The target was a peptidase A2 domain-containing protein from Chloroflexota.

Target sequence: MAISFTHHKFPPAPVIPIRLSSPGEPAAASEYPALLDTGSDFTLVPLRYLSTIQAPETRSAFVRGLFSERQLITLYLVDIHLEIGVLSGYEVIGVENTVDGFTDEEIILGRNVLNRLHLFLNGPAAETHLLERPPRKF

Starting minibinder sequence: MSLEEVVEDILKRTLKKVKEGDDESIFVKISKKEFSEEEFIELGEKLFELLKEKGVKDPELFYHKGPKRDYVIILLKGQPVVIVRN

The predicted pose of the binder on its target:
């Protein structure tokens, strides 16, 4: 599956379309572009999307901010629905739209999710390819 | 099925998952008509304690009460065990 980079970023950024649900439920109707961010440990989801699907909260934690300020984050459990299948039971951080570089419409897919996907970034074509299986050769 | 039978079934599936290194979630759906809220909490607690007794390392137990469904969630090293009460 080939997905064009989003031009809502400059330079254009790789995205894949996802839908969310509470665990064990069918995908919600809304489809979101999710930014691929290998520099992020965690997946970030706007709180309003999590509220819409009534995703269960699991735990809270403090993370250290840039200026040594501790920030309380809350984790939620979701299913992530992709064209190629469902990633079931993944923790995501619920965020408000005040996080630097994050809008209230953007999902950031971090490594907790990306490490489960076979992705090929074709930069010259500005395309992401989401593969069901690893390629036989590189 | 009785509470004990449900716990035993999920326990067996979870131990197999852990032993085999299966990194997929286990989902179980149960009915509000079959199990009260109190029984559902008890189910989660019994399963959690039995998993610890069987040597599962560092499980975490969470209960979530929602407007439409309740969850018992046990986080594991791999993907979780999720029990939904509708």
């Amino acid at each position: 599956m080939a997905i064009s980079f989003t031009h809502h970023k400059f330079p254009p950024a790789p995205v894949i379309p996802i839908r969310l649900s509470s665990p064990g439920e069918p995908a919600a109707a809304s489809e979101y572009p999710a930014l691929l961010d290998t520099g992020s440990d965690f997946t970030l989801v706007p709180l309003r999307y999590l509220s819409t699907i009534q995703a269960p909260e699991t735990r809270s934690a403090f993370v250290r901010g840039l200026f040594s300020e501790r920030q309380l984050i809350t984790l939620y459990l979701v299913d992530i629905h992709l064209e190629i299948g469902v990633l079931s039971g993944y923790e995501v951080i619920g965020v408000e739209n005040t996080v630097d570089g994050f809008t209230d419409e953007e999902i950031i897919l971090g490594r907790n999710v990306l490490n489960r996907l076979h992705l090929f970034l074709n930069g010259p074509a500005a395309e992401t390819h989401l593969l069901e299986r690893p390629p036989r050769k590189f | 099925m009785s509470l004990e039978e449900v716990v035993e079934d999920i326990l067996k599936r979870t131990l197999k998952k852990v032993k085999e290194g299966d990194d997929e979630s286990i989902f179980v759906k149960i009915s509000k008509k079959e199990f009260s809220e109190e029984e559902f909490i008890e189910l989660g607690e019994k399963l959690f304690e039995l998993l610890k007794e069987k040597g599962v390392k560092d499980p975490e137990l969470f209960y979530h009460k929602g407007p439409k469904r309740d969850y018992v969630i046990i986080l594991l090293k791999g993907q979780p065990v999720v029990i939904v009460r509708n």

All structures and outcomes described here were computed, and none was measured.

## Step 1: E24N, H64S

Binder Glu24 had no persistent target contact, and His64 lay against target Pro56. In silico, the variant's affinity was about level with that of the starting design, which remained the reference. Ser64 kept the Pro56 contact and hydrogen-bonded to the backbone of target Glu57, while Asn24 stayed unengaged. Binder Arg69 and Tyr71 lost their packing against target Glu25 and Pro23, respectively, possibly offsetting the new bond.

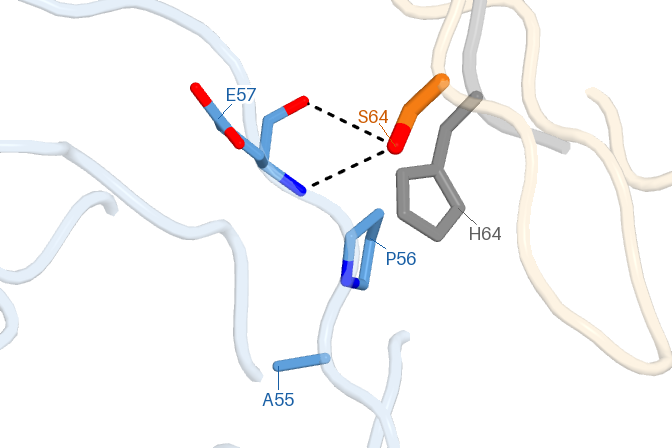
H64S beside target Pro56 and Glu57, with the old side chain gray, the new one orange and target residues blue. Each close-up shows one of several predicted models, with close polar atoms joined by dashes; the text goes by what most predictions agree on, which may be fewer bonds.

## Step 2: F27I, N86Q

Binder Phe27 rested on target Pro23 and Gly24, and Asn86 grazed target Glu25. The pair greatly strengthened predicted binding, and this variant became the reference. Ile27 and Gln86 kept their predecessors' contacts, but binder Lys29 now lay against target Gly24, hydrogen-bonded to its backbone and formed a salt bridge with Glu25. The smaller isoleucine may have let its strand settle closer to this target loop, although neither mutation was tested alone.

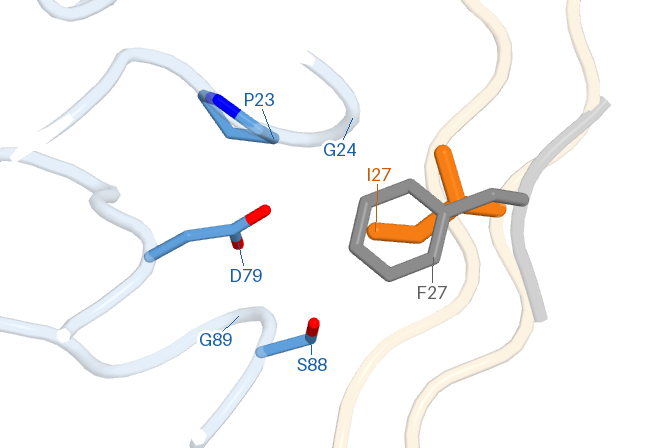
F27I near target Pro23 and Gly24.

## Step 3: I27V, K29S, R69E

Binder Ile27 and Lys29 held the target's Pro23–Glu25 loop, while Arg69 hydrogen-bonded to target Ser22 and paired with Glu25. Predicted binding was severely impaired. The variant could not be placed reliably on the target. Removing both positive charges near target Glu25 and adding a negative one probably turned attraction into repulsion.

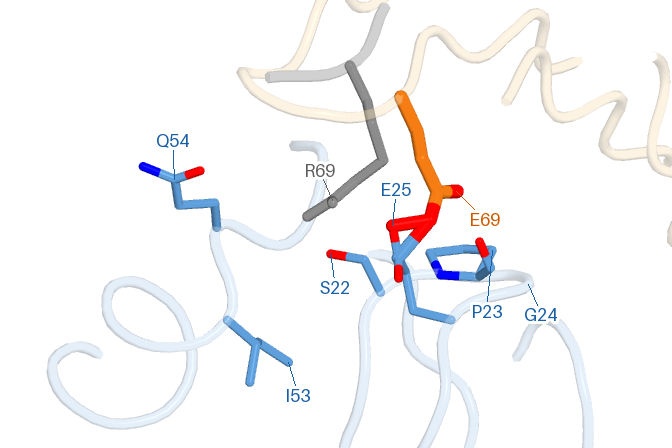
R69E near target Ser22 and Glu25.

## Step 4: I27S, E60L, P80A

Binder Ile27 covered target Pro23 and Gly24, Glu60 formed a salt bridge with target Arg59, and Pro80 sat against target Leu77 and Gly89. Judged against the reference, the modelled hold was much looser. All three replacements only brushed those partners, and binder Gln79 lost its hydrogen bonds to the target backbone. Reduced nonpolar surface and the missing charge pair likely outweighed a new contact between binder Val82 and target Pro23.

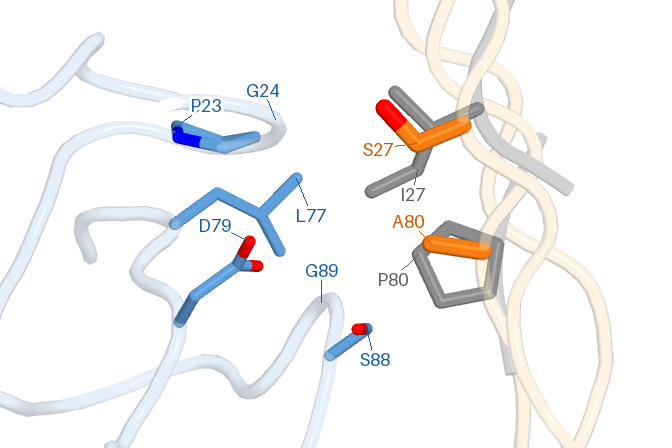
I27S and P80A with target Pro23, Gly24, Leu77 and Gly89.

## Step 5: K19E, Q79I

Binder Lys19, in the first helix, made no lasting target contact. Binder Gln79 hydrogen-bonded to the backbone of target Ser88 and Gly89 and leaned on Tyr90. Computed affinity declined relative to the reference. Neither new residue engaged the target. An isoleucine side chain cannot hydrogen-bond, making Q79I the likelier cause, though the charge reversal may have contributed.

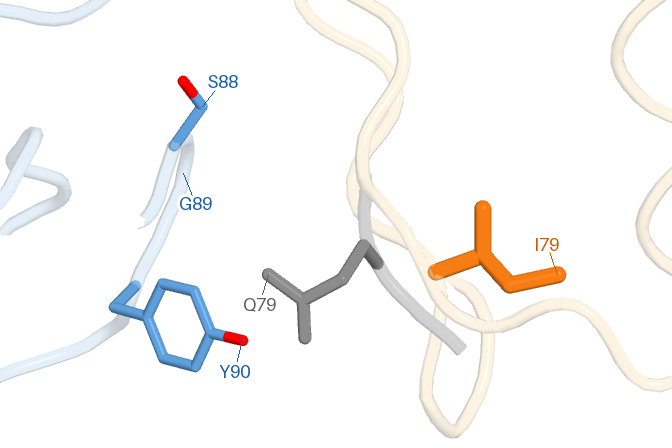
Q79I beside target Ser88, Gly89 and Tyr90.

## Step 6: K29T, F62Y, I73Y

Binder Lys29 engaged target Gly24 and Glu25, Phe62 lay over target Thr58 and Arg59, and Ile73 met target Pro56, Thr58 and Leu77. These mutations sharply weakened predicted binding. No dependable binding arrangement emerged. The tyrosines may have crowded the patch around target Thr58, while threonine could not replace the lysine's charge.

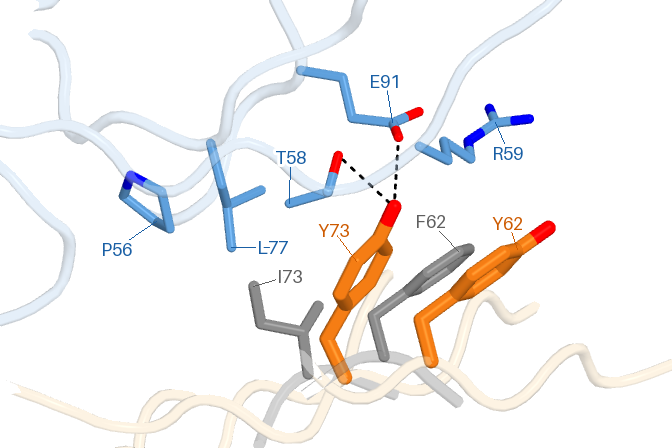
I73Y and F62Y around target Pro56, Thr58, Arg59 and Leu77.

## Step 7: P67T, Q86L

Binder Pro67, in a loop, rested against target Gln54, and Gln86 lightly touched target Glu25. Modelled binding was heavily impaired. Thr67 only skimmed Gln54, Leu86 was disengaged, and the binder shifted. It gained contacts with target Arg59, Glu91 and Pro23, but binder Lys29 lost its salt bridge and Ile73 left target Pro56. Proline's rigidity may have helped maintain the original seating.

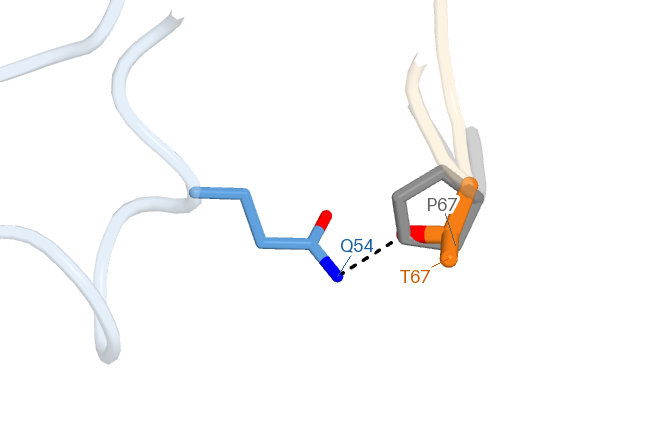
P67T next to target Gln54.

## Step 8: S25L, Y71F

Binder Ser25 touched target Ser88 and hydrogen-bonded to its backbone. Binder Tyr71 hydrogen-bonded to target Ser22 and contacted Pro23 and Pro56. The variant's predicted grip was far looser than the reference's. Leu25 still touched Ser88 and Phe71 still touched Pro56, but the hydrogen bonds and the Pro23 contact disappeared. Each mutation removed a hydroxyl, suggesting that nonpolar contact alone was insufficient at one or both sites.

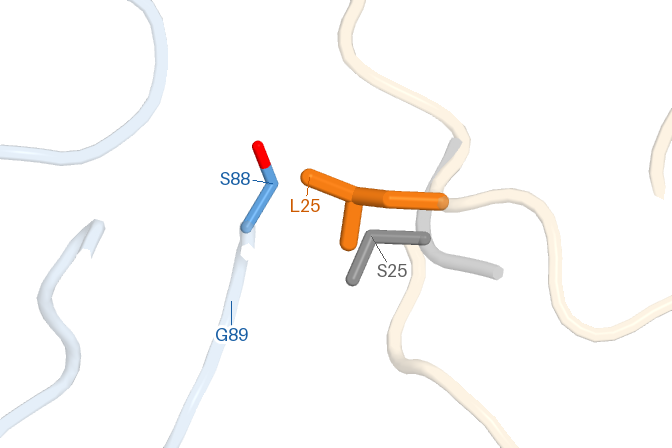
S25L beside target Ser88 and Gly89.

## Step 9: I27G, K29N, F62T

Binder Ile27 and Lys29 lined the target's Pro23–Glu25 loop, and Phe62 covered target Thr58 and Arg59. In silico, affinity fell far below that of the reference. The binder's position was left uncertain. Smaller side chains presumably stripped contact surface from both patches, and glycine may also have destabilized the binder's first strand.

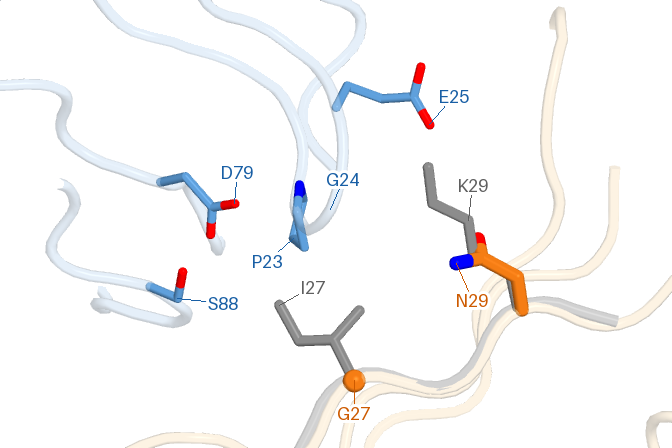
I27G and K29N, overlaid on the reference pose, near target Pro23, Gly24 and Glu25.

## Step 10: I27E, Q79D, P80I

Binder Ile27 contacted target Pro23 and Gly24, Gln79 bonded to the backbone of target Ser88 and Gly89, and Pro80 abutted target Leu77 and Gly89. The combination greatly weakened computed binding. No credible complex was obtained. Glu27 plausibly placed a charge on a nonpolar patch near the acidic target Asp79, and the binder's new aspartate lacked glutamine's reach and hydrogen-bond donor.

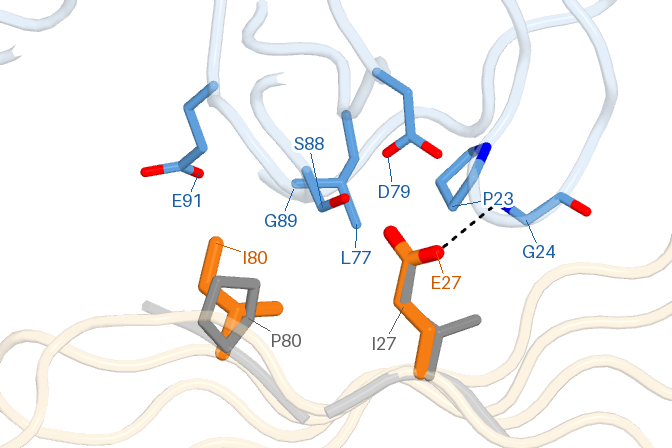
I27E and P80I with target Pro23, Gly24, Leu77, Asp79 and Gly89.

## Step 11: E60D, F62L, R69V

Binder Glu60 paired with target Arg59, Phe62 contacted target Thr58 and Arg59, and Arg69 engaged target Ser22 and Glu25. Predicted binding was badly impaired. Asp60 and Val69 lost their partners, and Leu62 retained only Thr58. Binder Ile27 also left the target loop, and Lys29 lost its salt bridge. Aspartate's failure to reach Arg59 suggested that length mattered as well as charge.

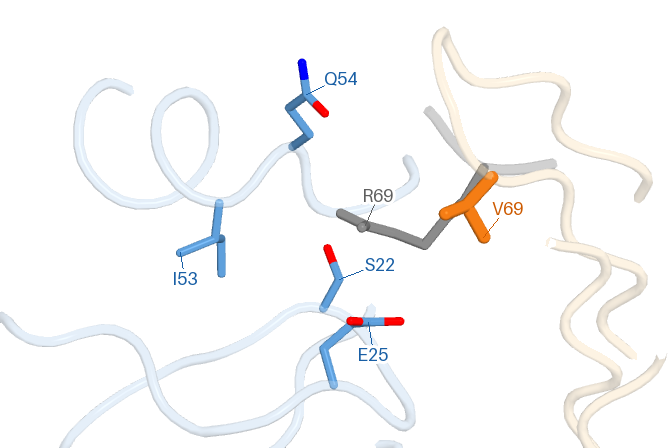
R69V near target Ser22 and Glu25.

## Step 12: I73L, V82F

Binder Ile73 sat among target Pro56, Thr58 and Leu77, while Val82 made glancing contact with target Pro23 and Leu77. Compared with the reference, the modelled hold was much looser. The variant had no well-defined placement. Both sites stayed hydrophobic, so shape was the probable problem, whether leucine's different branching or phenylalanine's bulk.

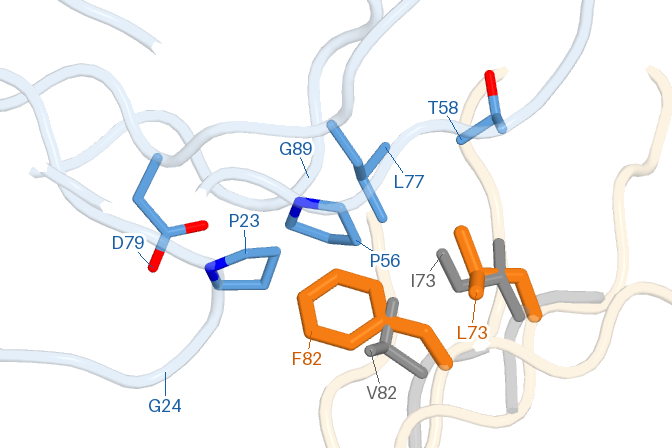
I73L and V82F around target Pro23, Pro56, Thr58 and Leu77.

## Step 13: D23S, K29L, R69K

Binder Asp23 formed a salt bridge and a backbone hydrogen bond with target Arg116. Binder Lys29 and Arg69 both paired with target Glu25, and also bonded to target Gly24 and Ser22, respectively. Computed affinity dropped steeply. Ser23 scarcely reached Arg116, Leu29 disengaged, and Lys69 preserved only the salt bridge. The lost polar interactions probably outweighed new packing by binder His64 and Val82.

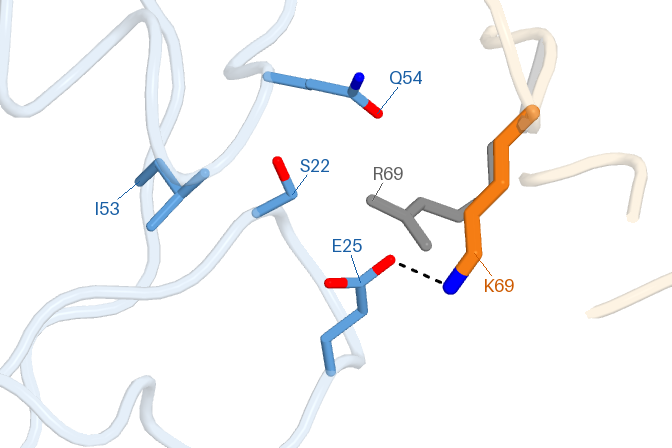
R69K near target Ser22 and Glu25.

## Step 14: E60Y, F62L, V84E

Binder Glu60 and Phe62 both engaged target Arg59, with Phe62 also on Thr58, and Val84 brushed target Pro23. The mutations weakened predicted binding by a wide margin. The complex could not be modelled with confidence. As in step 11, Arg59 probably lost both its acidic and its aromatic partner, and Glu84 may have suited the nonpolar Pro23 poorly.

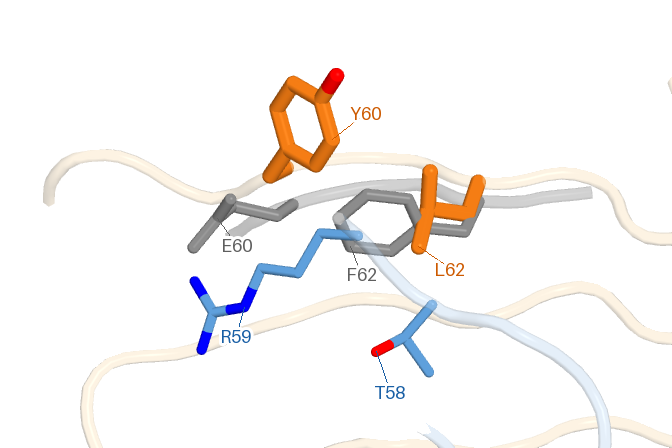
F62L and E60Y beside target Thr58 and Arg59.

## Step 15: E60R, H64L, Y71H

Binder Glu60 paired with target Arg59, His64 touched target Pro56, and Tyr71 spanned target Ser22, Pro23 and Pro56. Modelled binding was strongly impaired. No trustworthy orientation was found. Arg60 would be expected to repel Arg59, and the shorter His71 may have been unable to bridge the two target loops.

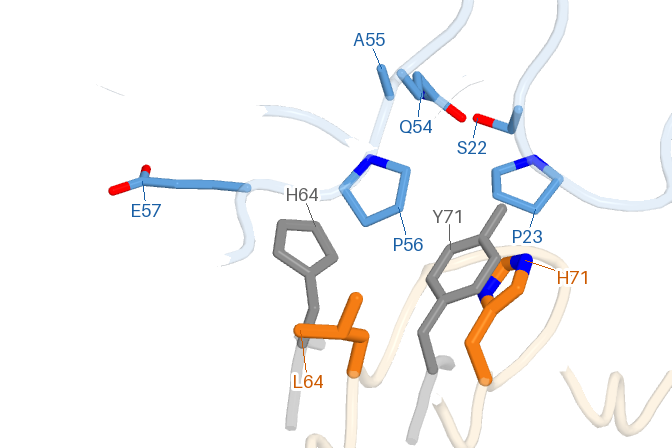
Y71H and H64L near target Ser22, Pro23 and Pro56.

## Step 16: L75Y, Q79E, Q86H

Binder Leu75 lay against target Arg59 and Glu91, Gln79 engaged target Ser88 through Tyr90, and Gln86 grazed target Glu25. The predicted hold was far looser than the reference's. Tyr75 added a hydrogen bond to Glu91, but Glu79 and His86 were unengaged. The binder shifted, gaining some contacts while losing others, including its Lys29 salt bridge. Glutamate's failure to replace Gln79 suggested that the target backbone needed a hydrogen-bond donor there.

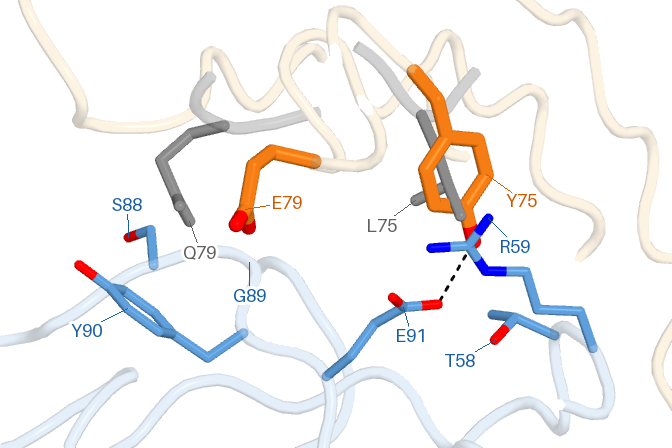
L75Y and Q79E with target Arg59, Ser88, Gly89 and Glu91.

## Step 17: H64S, G66T, V72A

Binder His64 rested on target Pro56, while Gly66 and Val72 had no stable target contact. In silico, affinity improved, and the variant became the reference. Ser64 again kept Pro56 and bonded to the backbone of target Glu57. Thr66 met target Gln54, to which binder Lys68 gained a backbone hydrogen bond, while Ala72 stayed unengaged. Because H64S brought no net gain in step 1, the added Gln54 contacts were a plausible explanation, though no mutation was isolated.

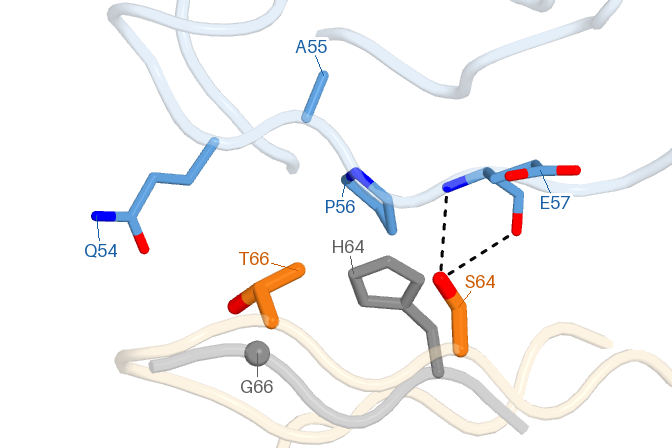
H64S and G66T along target Gln54, Pro56 and Glu57.

## Step 18: P67E, P80Y

Binder Pro67 adjoined target Gln54, and Pro80 fitted against target Leu77 and Gly89. The pair greatly weakened predicted binding relative to the new reference. Glu67 hydrogen-bonded to Gln54, and Tyr80 kept Leu77 but traded Gly89 for packing and a hydrogen bond with target Glu91. Binder Asp23 and Ser25 lost contacts with target Arg116 and Ser88, respectively. Looser loops or the bulky tyrosine may have lifted that edge of the interface.

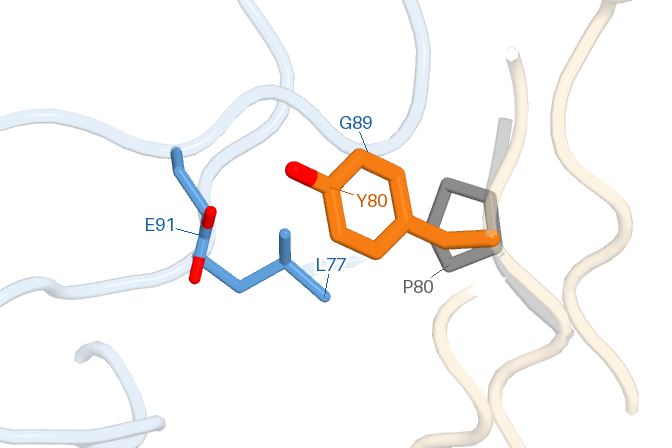
P80Y near target Leu77, Gly89 and Glu91.

## Final design

The best design was the step 17 variant, carrying F27I, H64S, G66T, V72A and N86Q. Its interface was modelled with confidence, and its predicted binding far exceeded that of the starting design.

Final sequence: MSLEEVVEDILKRTLKKVKEGDDESIIVKISKKEFSEEEFIELGEKLFELLKEKGVKDPELFYSKTPKRDYAIILLKGQPVVIVRQ

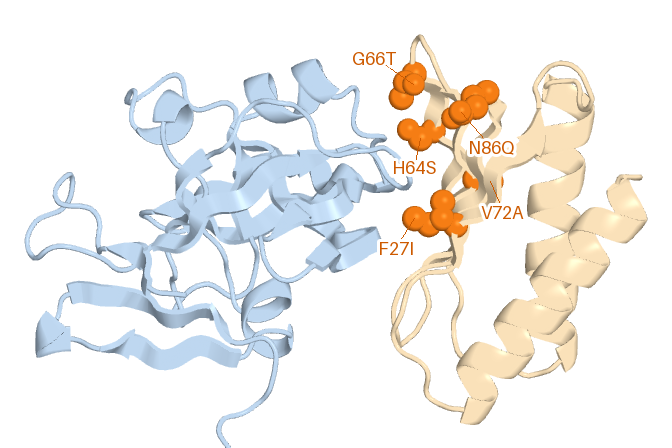
The final complex, with the target pale blue, the binder pale orange and side chains that differ from the start as orange spheres.

## What the predictions favored

Because mutations were always combined, preferences at single positions remained inferences. The predictions favored a closely fitted nonpolar surface, with binder Ile27 on target Pro23 and Gly24, Phe62 on Thr58 and Arg59, Tyr71 across Pro23 and Pro56, Ile73 among Pro56, Thr58 and Leu77, Leu75 on Glu91, and Pro80 on Leu77 and Gly89.

Around it, they favored complementary charges, with binder Asp23 facing target Arg116, Glu60 facing Arg59, and Lys29 and Arg69 near Glu25. Neutral hydrogen-bond donors suited the target's exposed backbone: binder Ser25 at Ser88, Gln79 at Ser88 and Gly89, and Ser64 at Glu57. Binder Thr66, Pro67 and the Lys68 backbone held target Gln54.

The changes to avoid were removing or reversing those charges, shrinking Ile27 or Phe62, adding bulk near target Leu77, stripping hydrogen-bond donors and replacing the loop prolines. New hydrogen bonds did not rescue predicted binding when established contacts were lost with them.